Interviewer: A tyrosine sits among leucines, isoleucines and a phenylalanine at this site on an XRE family transcriptional regulator from Spirochaetota. The target sequence, possibly one domain of the protein, is: MKNREIGQAIKELRLQKNMTQEELIEKADLSRSQLYYIESGRRTPRLPTIYSICAALELTFLEFVHYLYRYSPTSSTPSISSIDAPGATIG

The starting design, a 76-residue minibinder, is: MSLEEKLEELKKSIIELLKEVAEEEKVEKYKKKLESDEMDNLLKAFLYLGSRVESPENIKKLMKIGPKFEEIEEEQ

The predicted pose of the binder on its target:
């Protein structure tokens, strides 16, 4: 069974929230190099760092790990329990 | 308590809860993975465990393991 890499999941969730790396760095109190290496998969974040990232993304730890262990994001829409249509009137 | 003893207690805590929420095949996979002392493997086991807990009781157990993990990470 294949999972997302931790860094890939963080990047995907950040982009889904329309957040830049700089915004995540600031909200999660990271250094630029920390986030750069984490999102590229070169560095596995420590647990307190994961908690800080979750808080910055407005996710619980459990929501994050459930996202991390889902697969096939390209072939299915996140349905039912993660309805988040960001206001869509940007034309 | 020595770092080695804390590490073994952390591994035991993870595996004991995993036995309650995952199939034996997965429990054995993570037991084998945790034979090394690599913190990346411990983190992966803890994150997988988090993906399996659902009941309020097991969520509380998971949240008690987190501080033990953080303590060991601080001493590394």
């Amino acid at each position: 069974m294949k999972n997302r890499e931790i860094g890939q999941a963080i990047k995907e969730l950040r982009l889904q929230k329309n957040m830049t790396q700089e915004e995540l760095i600031e909200k999660a109190d990271l250094s630029r190099s920390q986030l750069y290496y984490i999102e590229s998969g070169r560095r596995t974040p420590r647990l307190p760092t994961i908690y800080s990232i979750c808080a910055a993304l407005e996710l619980t730890f459990l929501e994050f790990v459930h996202y991390l262990y889902r697969y096939s994001p390209t072939s299915s829409t996140p349905s039912i329990s993660s309805i988040d249509a960001p206001g869509a009137t940007i034309g | 308590m020595s770092l080695e003893e804390k590490l073994e207690e952390l591994k035991k805590s993870i595996i004991e809860l995993l036995k309650e929420v995952a199939e034996e095949e997965k429990v054995e996979k993570y037991k084998k993975k945790l034979e090394s002392d690599e913190m990346d493997n411990l983190l992966k086991a803890f994150l997988y465990l988090g993906s399996r807990v659902e009941s309020p009781e097991n969520i509380k157990k998971l949240m008690k393991i987190g501080p033990k993990f953080e303590e060991i990470e601080e001493e590394q």

How should we read the results?

Designer: As forecasts. However believable they look, the structures and binding effects are computed, not measured. Each variant is built on the best design so far, the incumbent, and compared with it.

Interviewer: What does K26G do, in the binder's second helix?

Designer: It is predicted to be severely damaging. Lys26 has no lasting contact with the target, so contacts don't explain why the variant finds no reliable pose. Glycine may weaken the helix.

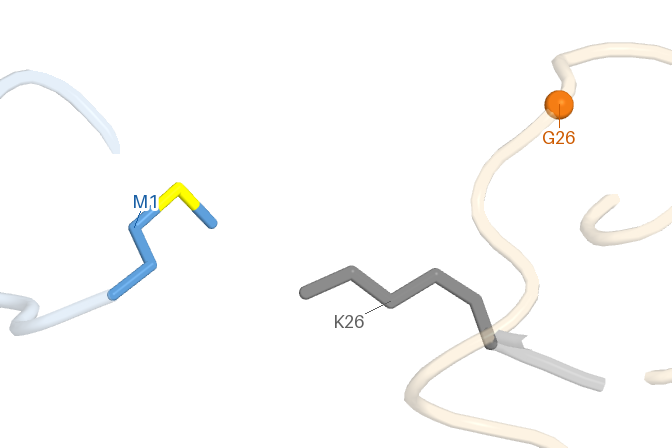
K26G near target Met1, with the old side chain gray, the new one orange and the target blue. Here and below, any dashes link polar atoms that lie close in one sampled model; a bond that most other predictions lack is treated as absent in the text.

Interviewer: And D40S, F46E and E73L together?

Designer: Computed binding goes down sharply, and the placement becomes uncertain. In the incumbent, Asp40 hydrogen-bonds to target Thr44, Phe46 rests against target Leu47 and Phe61, and Glu73 hydrogen-bonds to the backbone of target Leu47. A charge in the hydrophobic patch or the loss of either polar link could be responsible.

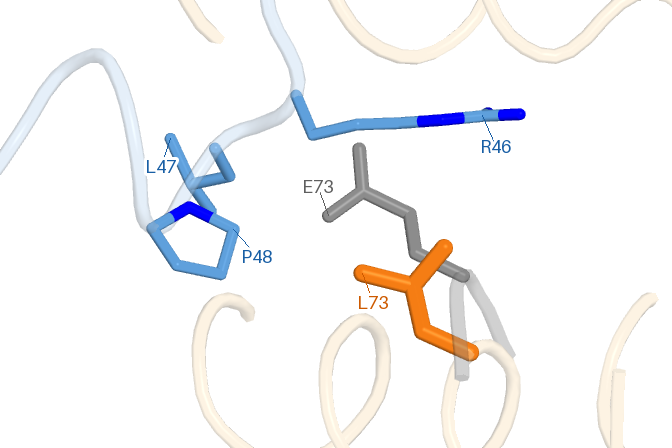
E73L beside target Arg46, Leu47 and Pro48.

Interviewer: What about L47R, I59L and L62A?

Designer: That variant ranks far worse, with no dependable pose. Binder Leu47 nestles among target Ile6, Ile50, Phe61, Val65, Leu68 and Tyr69, a poor setting for a charged arginine. That is my suspect, but Ile59, which meets target Leu62, and the binder's more peripheral Leu62 change too.

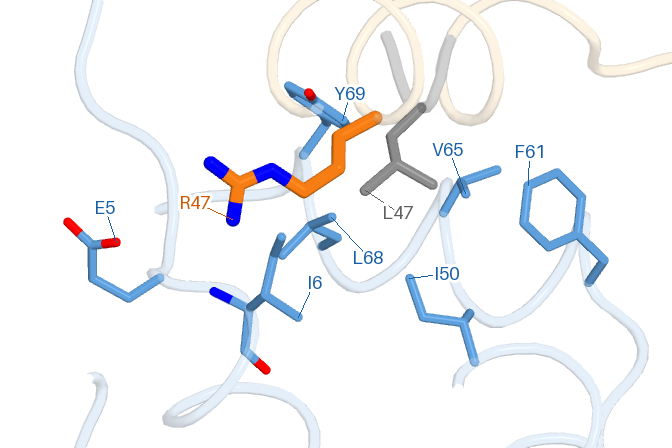
L47R among target residues including Ile6, Ile50, Phe61 and Val65.

Interviewer: How do G50N, S51A and E73D fare?

Designer: They are computed to be strongly unfavorable, leaving the pose unresolved. Gly50 grazes target Leu62, Val65 and His66, where asparagine might not fit. Ser51, which lies against target Val65 and Tyr69, loses its hydroxyl, and aspartate shortens the reach of Glu73. Their effects can't be separated.

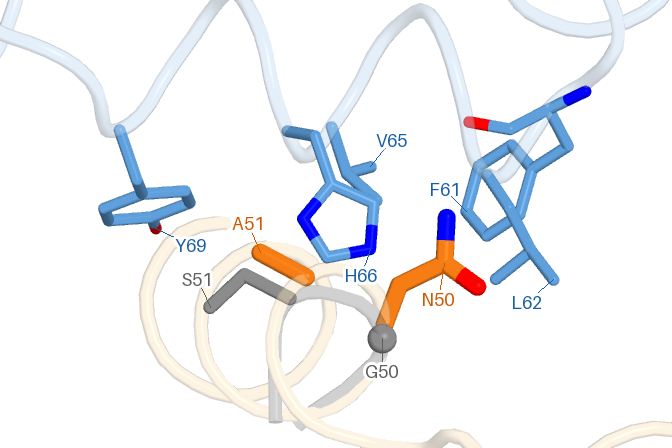
G50N and S51A near target Leu62, Val65, His66 and Tyr69.

Interviewer: Take D40N, S51G and I59V.

Designer: Computed binding falls a long way, though a pose survives. Asn40 still touches target Thr44 but loses the hydrogen bond. Gly51 only brushes target Val65 and His66, giving up serine's fit against Tyr69. Val59 keeps its contact with target Leu62, and binder Leu43 gains one with target Leu47. The losses at 40 and 51 seem the likelier causes.

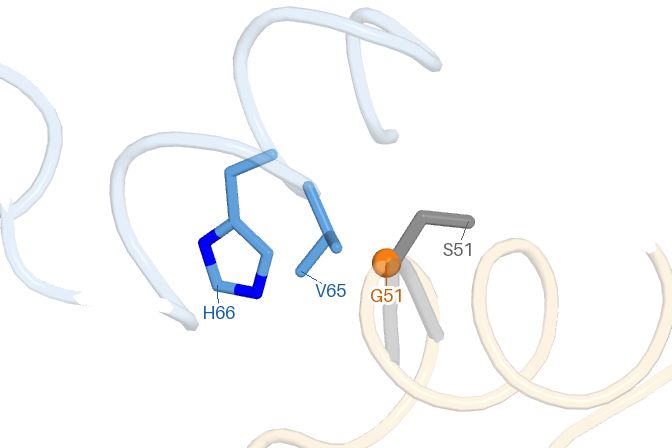
S51G beside target Val65 and His66.

Interviewer: What happens with K29Y, in the second helix?

Designer: It is predicted to be tolerated, ranking about level. Neither lysine nor tyrosine holds a contact with the target, which fits a position outside the interface. The starting design remains the incumbent.

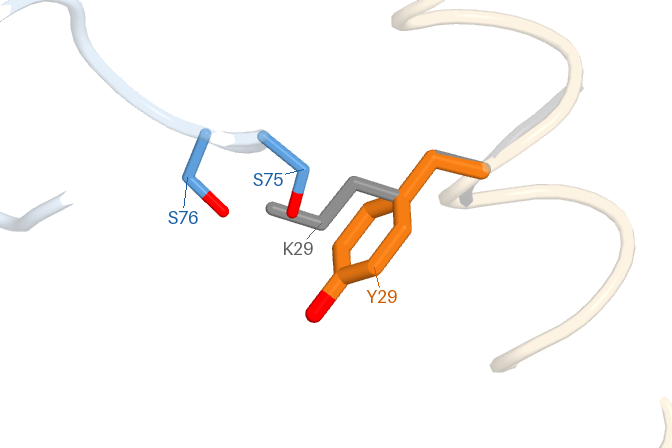
K29Y with target Ser75 and Ser76.

Interviewer: And E73I alone, in the fourth helix?

Designer: The ranking is much worse, and no clear pose emerges. Glu73 lies along target Arg46 and Leu47 and hydrogen-bonds to the latter's backbone. Isoleucine's side chain cannot accept that bond, so the position probably needs a polar tip.

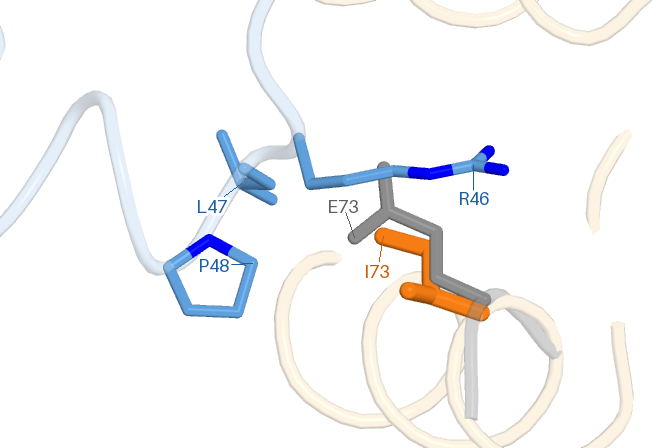
E73I beside target Arg46, Leu47 and Pro48.

Interviewer: F69W exchanges one aromatic for another. What follows?

Designer: A steep drop in computed binding, with no trustworthy placement. Phe69 leans on target Leu47. Tryptophan's wider double ring may not fit the available space.

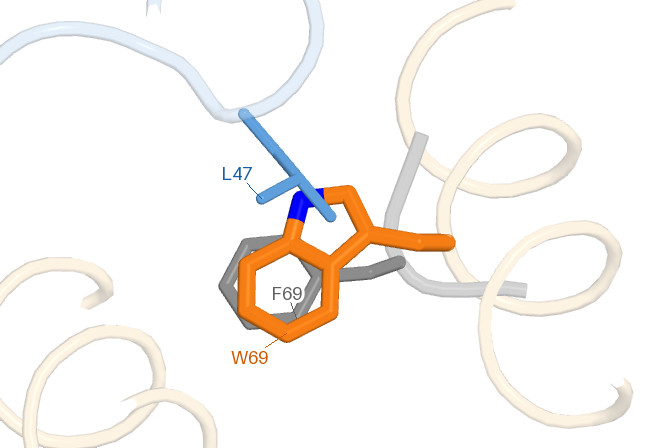
F69W beside target Leu47.

Interviewer: How about F46M, L47T and L62V?

Designer: The combination is predicted to be highly damaging, and the binder has no settled position. Methionine removes the ring that meets target Leu47 and Phe61, while short, polar threonine would underfill the hydrophobic hollow that binder Leu47 occupies. Either could matter, and the marginal position 62 can't be excluded.

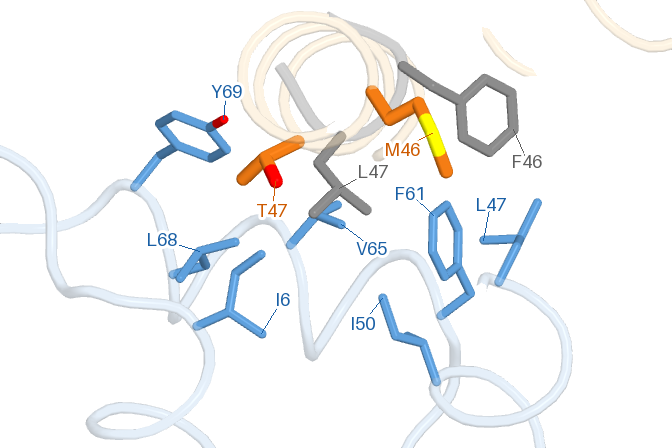
L47T and F46M facing target residues including Ile6, Leu47, Ile50 and Phe61.

Interviewer: What of Y48L, S51L and E70F?

Designer: They rank far below the incumbent, without a credible pose. Tyr48 lies against target Tyr69 and hydrogen-bonds to it through the backbone. Leucine at 51 could crowd that same tyrosine, and phenylalanine at 70 brings a rigid ring where glutamate fits along target Leu47, Pro48 and Tyr51. No single culprit is isolated.

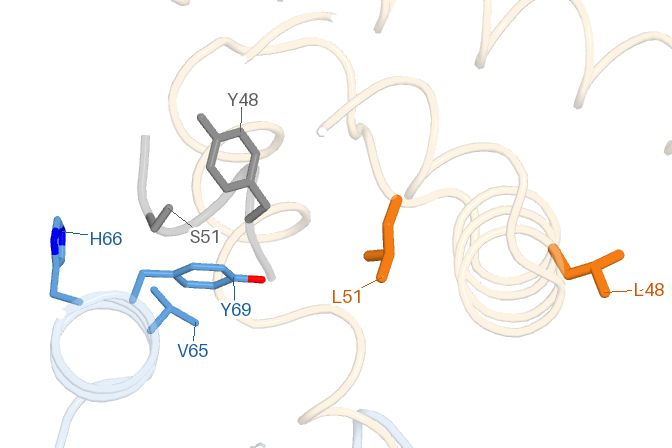
Y48L and S51L near target Val65, His66 and Tyr69.

Interviewer: What does L43K do, in the third helix?

Designer: It is computed to be very unfavorable, and the docking becomes unreliable. Leu43 sits against target Ile50. Lysine would bring a charge to that nonpolar surface, presumably at the cost of shedding its surrounding water.

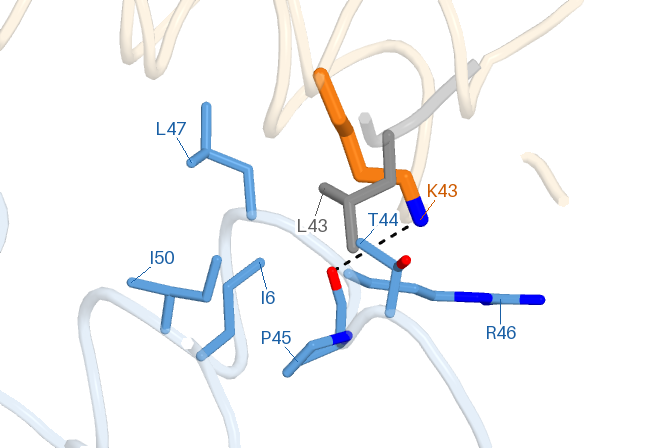
L43K near target Thr44, Pro45, Leu47 and Ile50.

Interviewer: And L43H, L47M and E70A?

Designer: Computed binding goes far down, with the pose in doubt. Histidine puts polarity beside target Ile50, methionine replaces the branched leucine in the hollow, and alanine likely falls short of target Pro48 and Tyr51. Any of them might contribute.

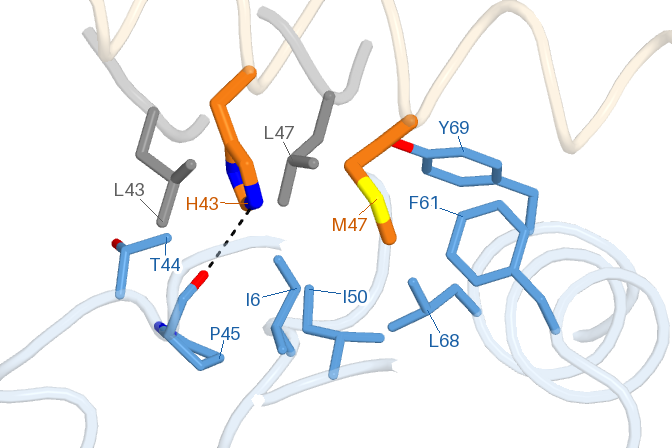
L47M and L43H near target Ile6, Ile50, Phe61 and Tyr69.

Interviewer: What about K44H, in the third helix?

Designer: It is predicted to be strongly advantageous, and this variant becomes the incumbent. Lysine and histidine both make a backbone hydrogen bond with target Tyr69, so that contact doesn't account for the gain. A compact, mostly uncharged ring may suit the area near the target's amino terminus better than a long cation, but that is conjecture.

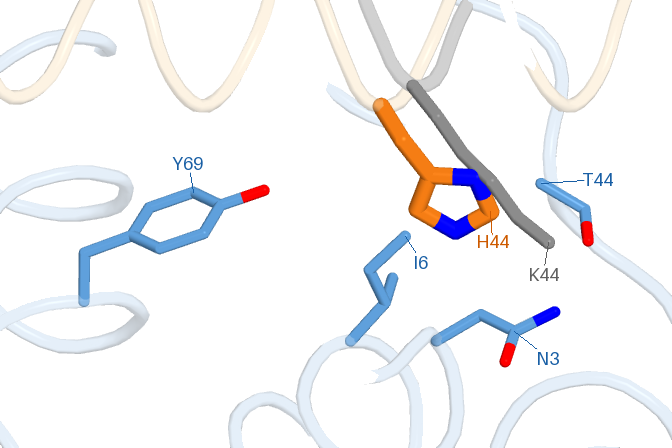
K44H with target Asn3, Ile6, Thr44 and Tyr69.

Interviewer: With His44 in place, how does E70D fare?

Designer: It ranks much worse. Glu70 lies along target Leu47, Pro48 and Tyr51, whereas aspartate only skims Pro48. Binder Glu73 also stops packing against target Leu47. The charge is unchanged, which suggests that length is what counts.

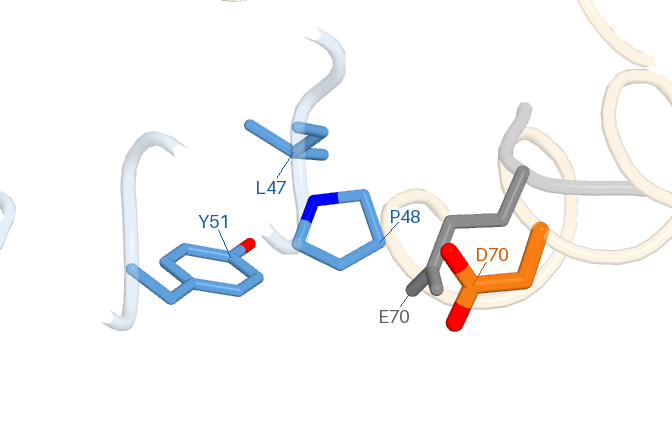
E70D beside target Leu47, Pro48 and Tyr51.

Interviewer: Consider L43M, Y48F and G50F.

Designer: Together they are computed to be heavily unfavorable, yielding no firm pose. Methionine reshapes the contact Leu43 now makes with target Thr44 and Ile50, and position 48 loses its hydroxyl beside target Tyr69. A ring in place of Gly50 could collide with the target helix around Val65, though that isn't tested alone.

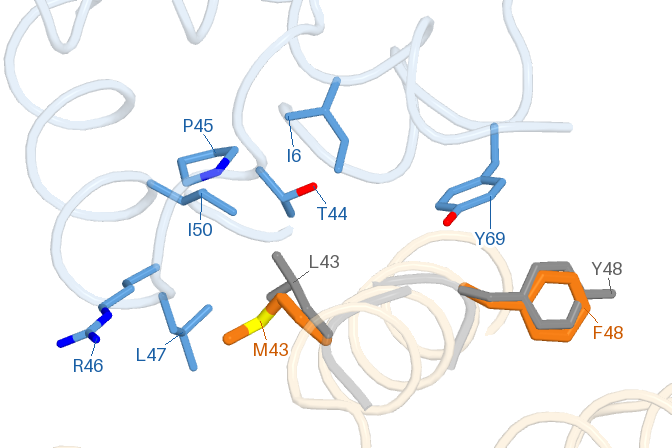
L43M and Y48F near target Thr44, Ile50 and Tyr69.

Interviewer: And L43I, F46I and L47M?

Designer: Computed binding drops greatly, and no convincing complex forms. These positions cover the patch around target Ile50 and Phe61, and all remain hydrophobic. Shape therefore seems to matter too, although isoleucine's weaker preference for helices could play a part.

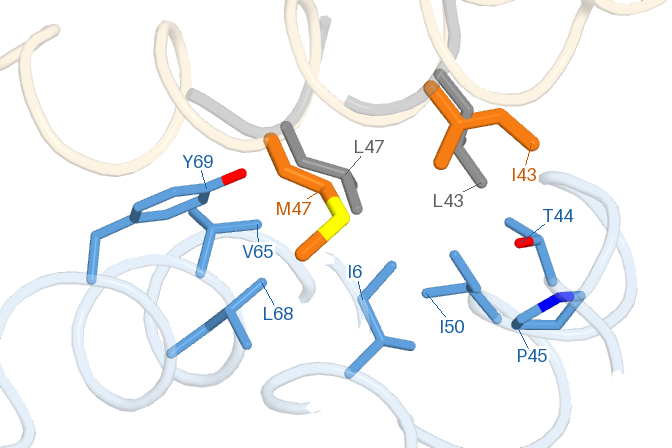
L47M and L43I near target Ile6, Ile50, Val65 and Leu68.

Interviewer: What does F69Y do?

Designer: It is predicted to be tolerated, ranking about the same, and isn't kept. The new tyrosine still rests on target Leu47, so a single ring appears to fit where tryptophan does not. Elsewhere, His44 picks up target Lys2 and a hydrogen bond to Asn3, while Glu70 loses target Leu47 and Pro48.

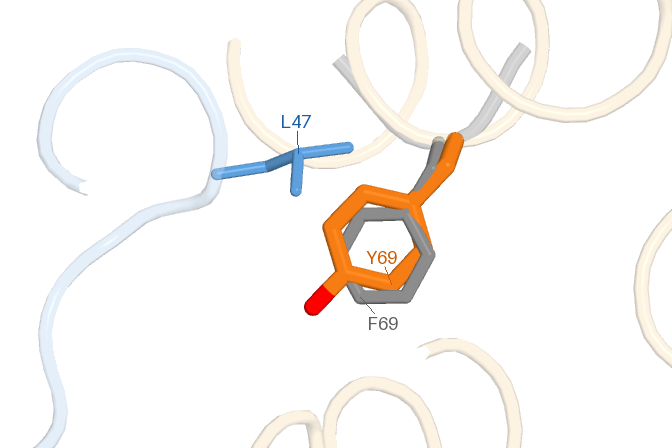
F69Y beside target Leu47.

Interviewer: How about S13D, K29Y and K60R?

Designer: That variant ranks better and becomes the incumbent. These positions, in the first, second and fourth helices, make no persistent target contact before or after. His44 gains contact with target Lys2 and a hydrogen bond to Asn3, but it does so with F69Y too, without improvement. The cause is unclear, and K29Y alone is neutral in the starting design.

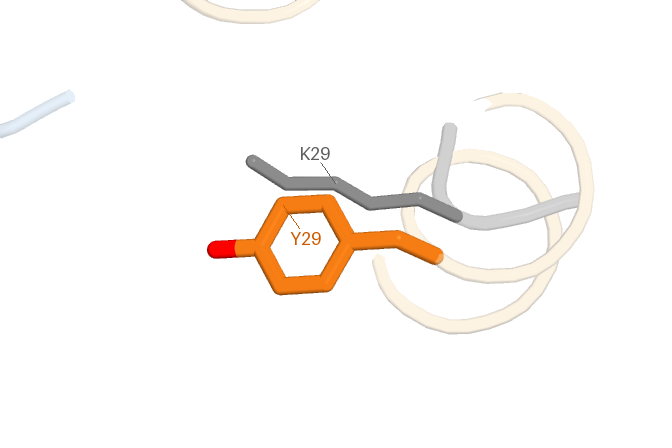
K29Y, with no target residue close enough to be drawn.

Interviewer: Which design comes out best overall?

Designer: That one, carrying S13D, K29Y, K44H and K60R. It ranks far better than the start and has a confidently predicted interface. Its sequence is: MSLEEKLEELKKDIIELLKEVAEEEKVEYYKKKLESDEMDNLLHAFLYLGSRVESPENIRKLMKIGPKFEEIEEEQ

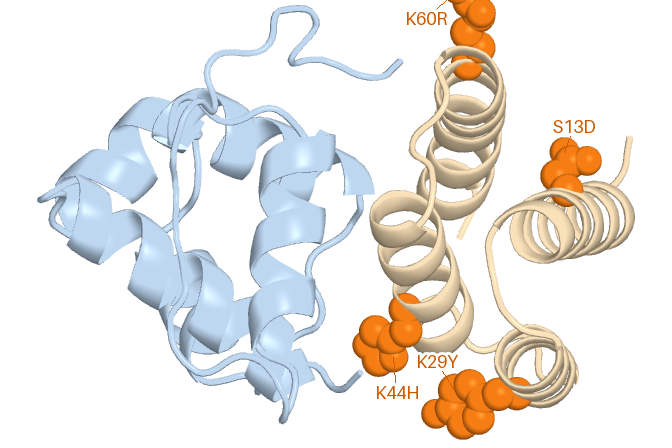
The final complex, with the target pale blue, the binder pale orange and the changed side chains as orange spheres.

Interviewer: So what does this target want from a binder?

Designer: The predictions favor a closely fitted hydrophobic center on the third helix. Binder Leu47 fills the hollow lined by target Ile6, Ile50, Phe61, Val65 and Leu68, flanked by Leu43 on target Ile50 and Phe46 on target Leu47 and Phe61. Tyr48 and small Ser51 meet target Tyr69, Gly50 leaves room, and Ile59 covers target Leu62. The evidence for these, apart from Leu43, comes from contacts and combined replacements.

At the rim they favor histidine at 44, which in the final model reaches target Met1, Lys2 and Asn3, and Asp40, hydrogen-bonded to target Asn3 and Thr44. Position 69 suits phenylalanine or tyrosine against target Leu47. Full-length glutamates suit 70, along target Pro48 and Tyr51, and 73, at the backbone of target Arg46 and Leu47.

They argue against charge in the hydrophobic center, tryptophan at 69, a shorter acid at 70, a nonpolar residue at 73, and glycine at 26, even though that position makes no steady contact with the target.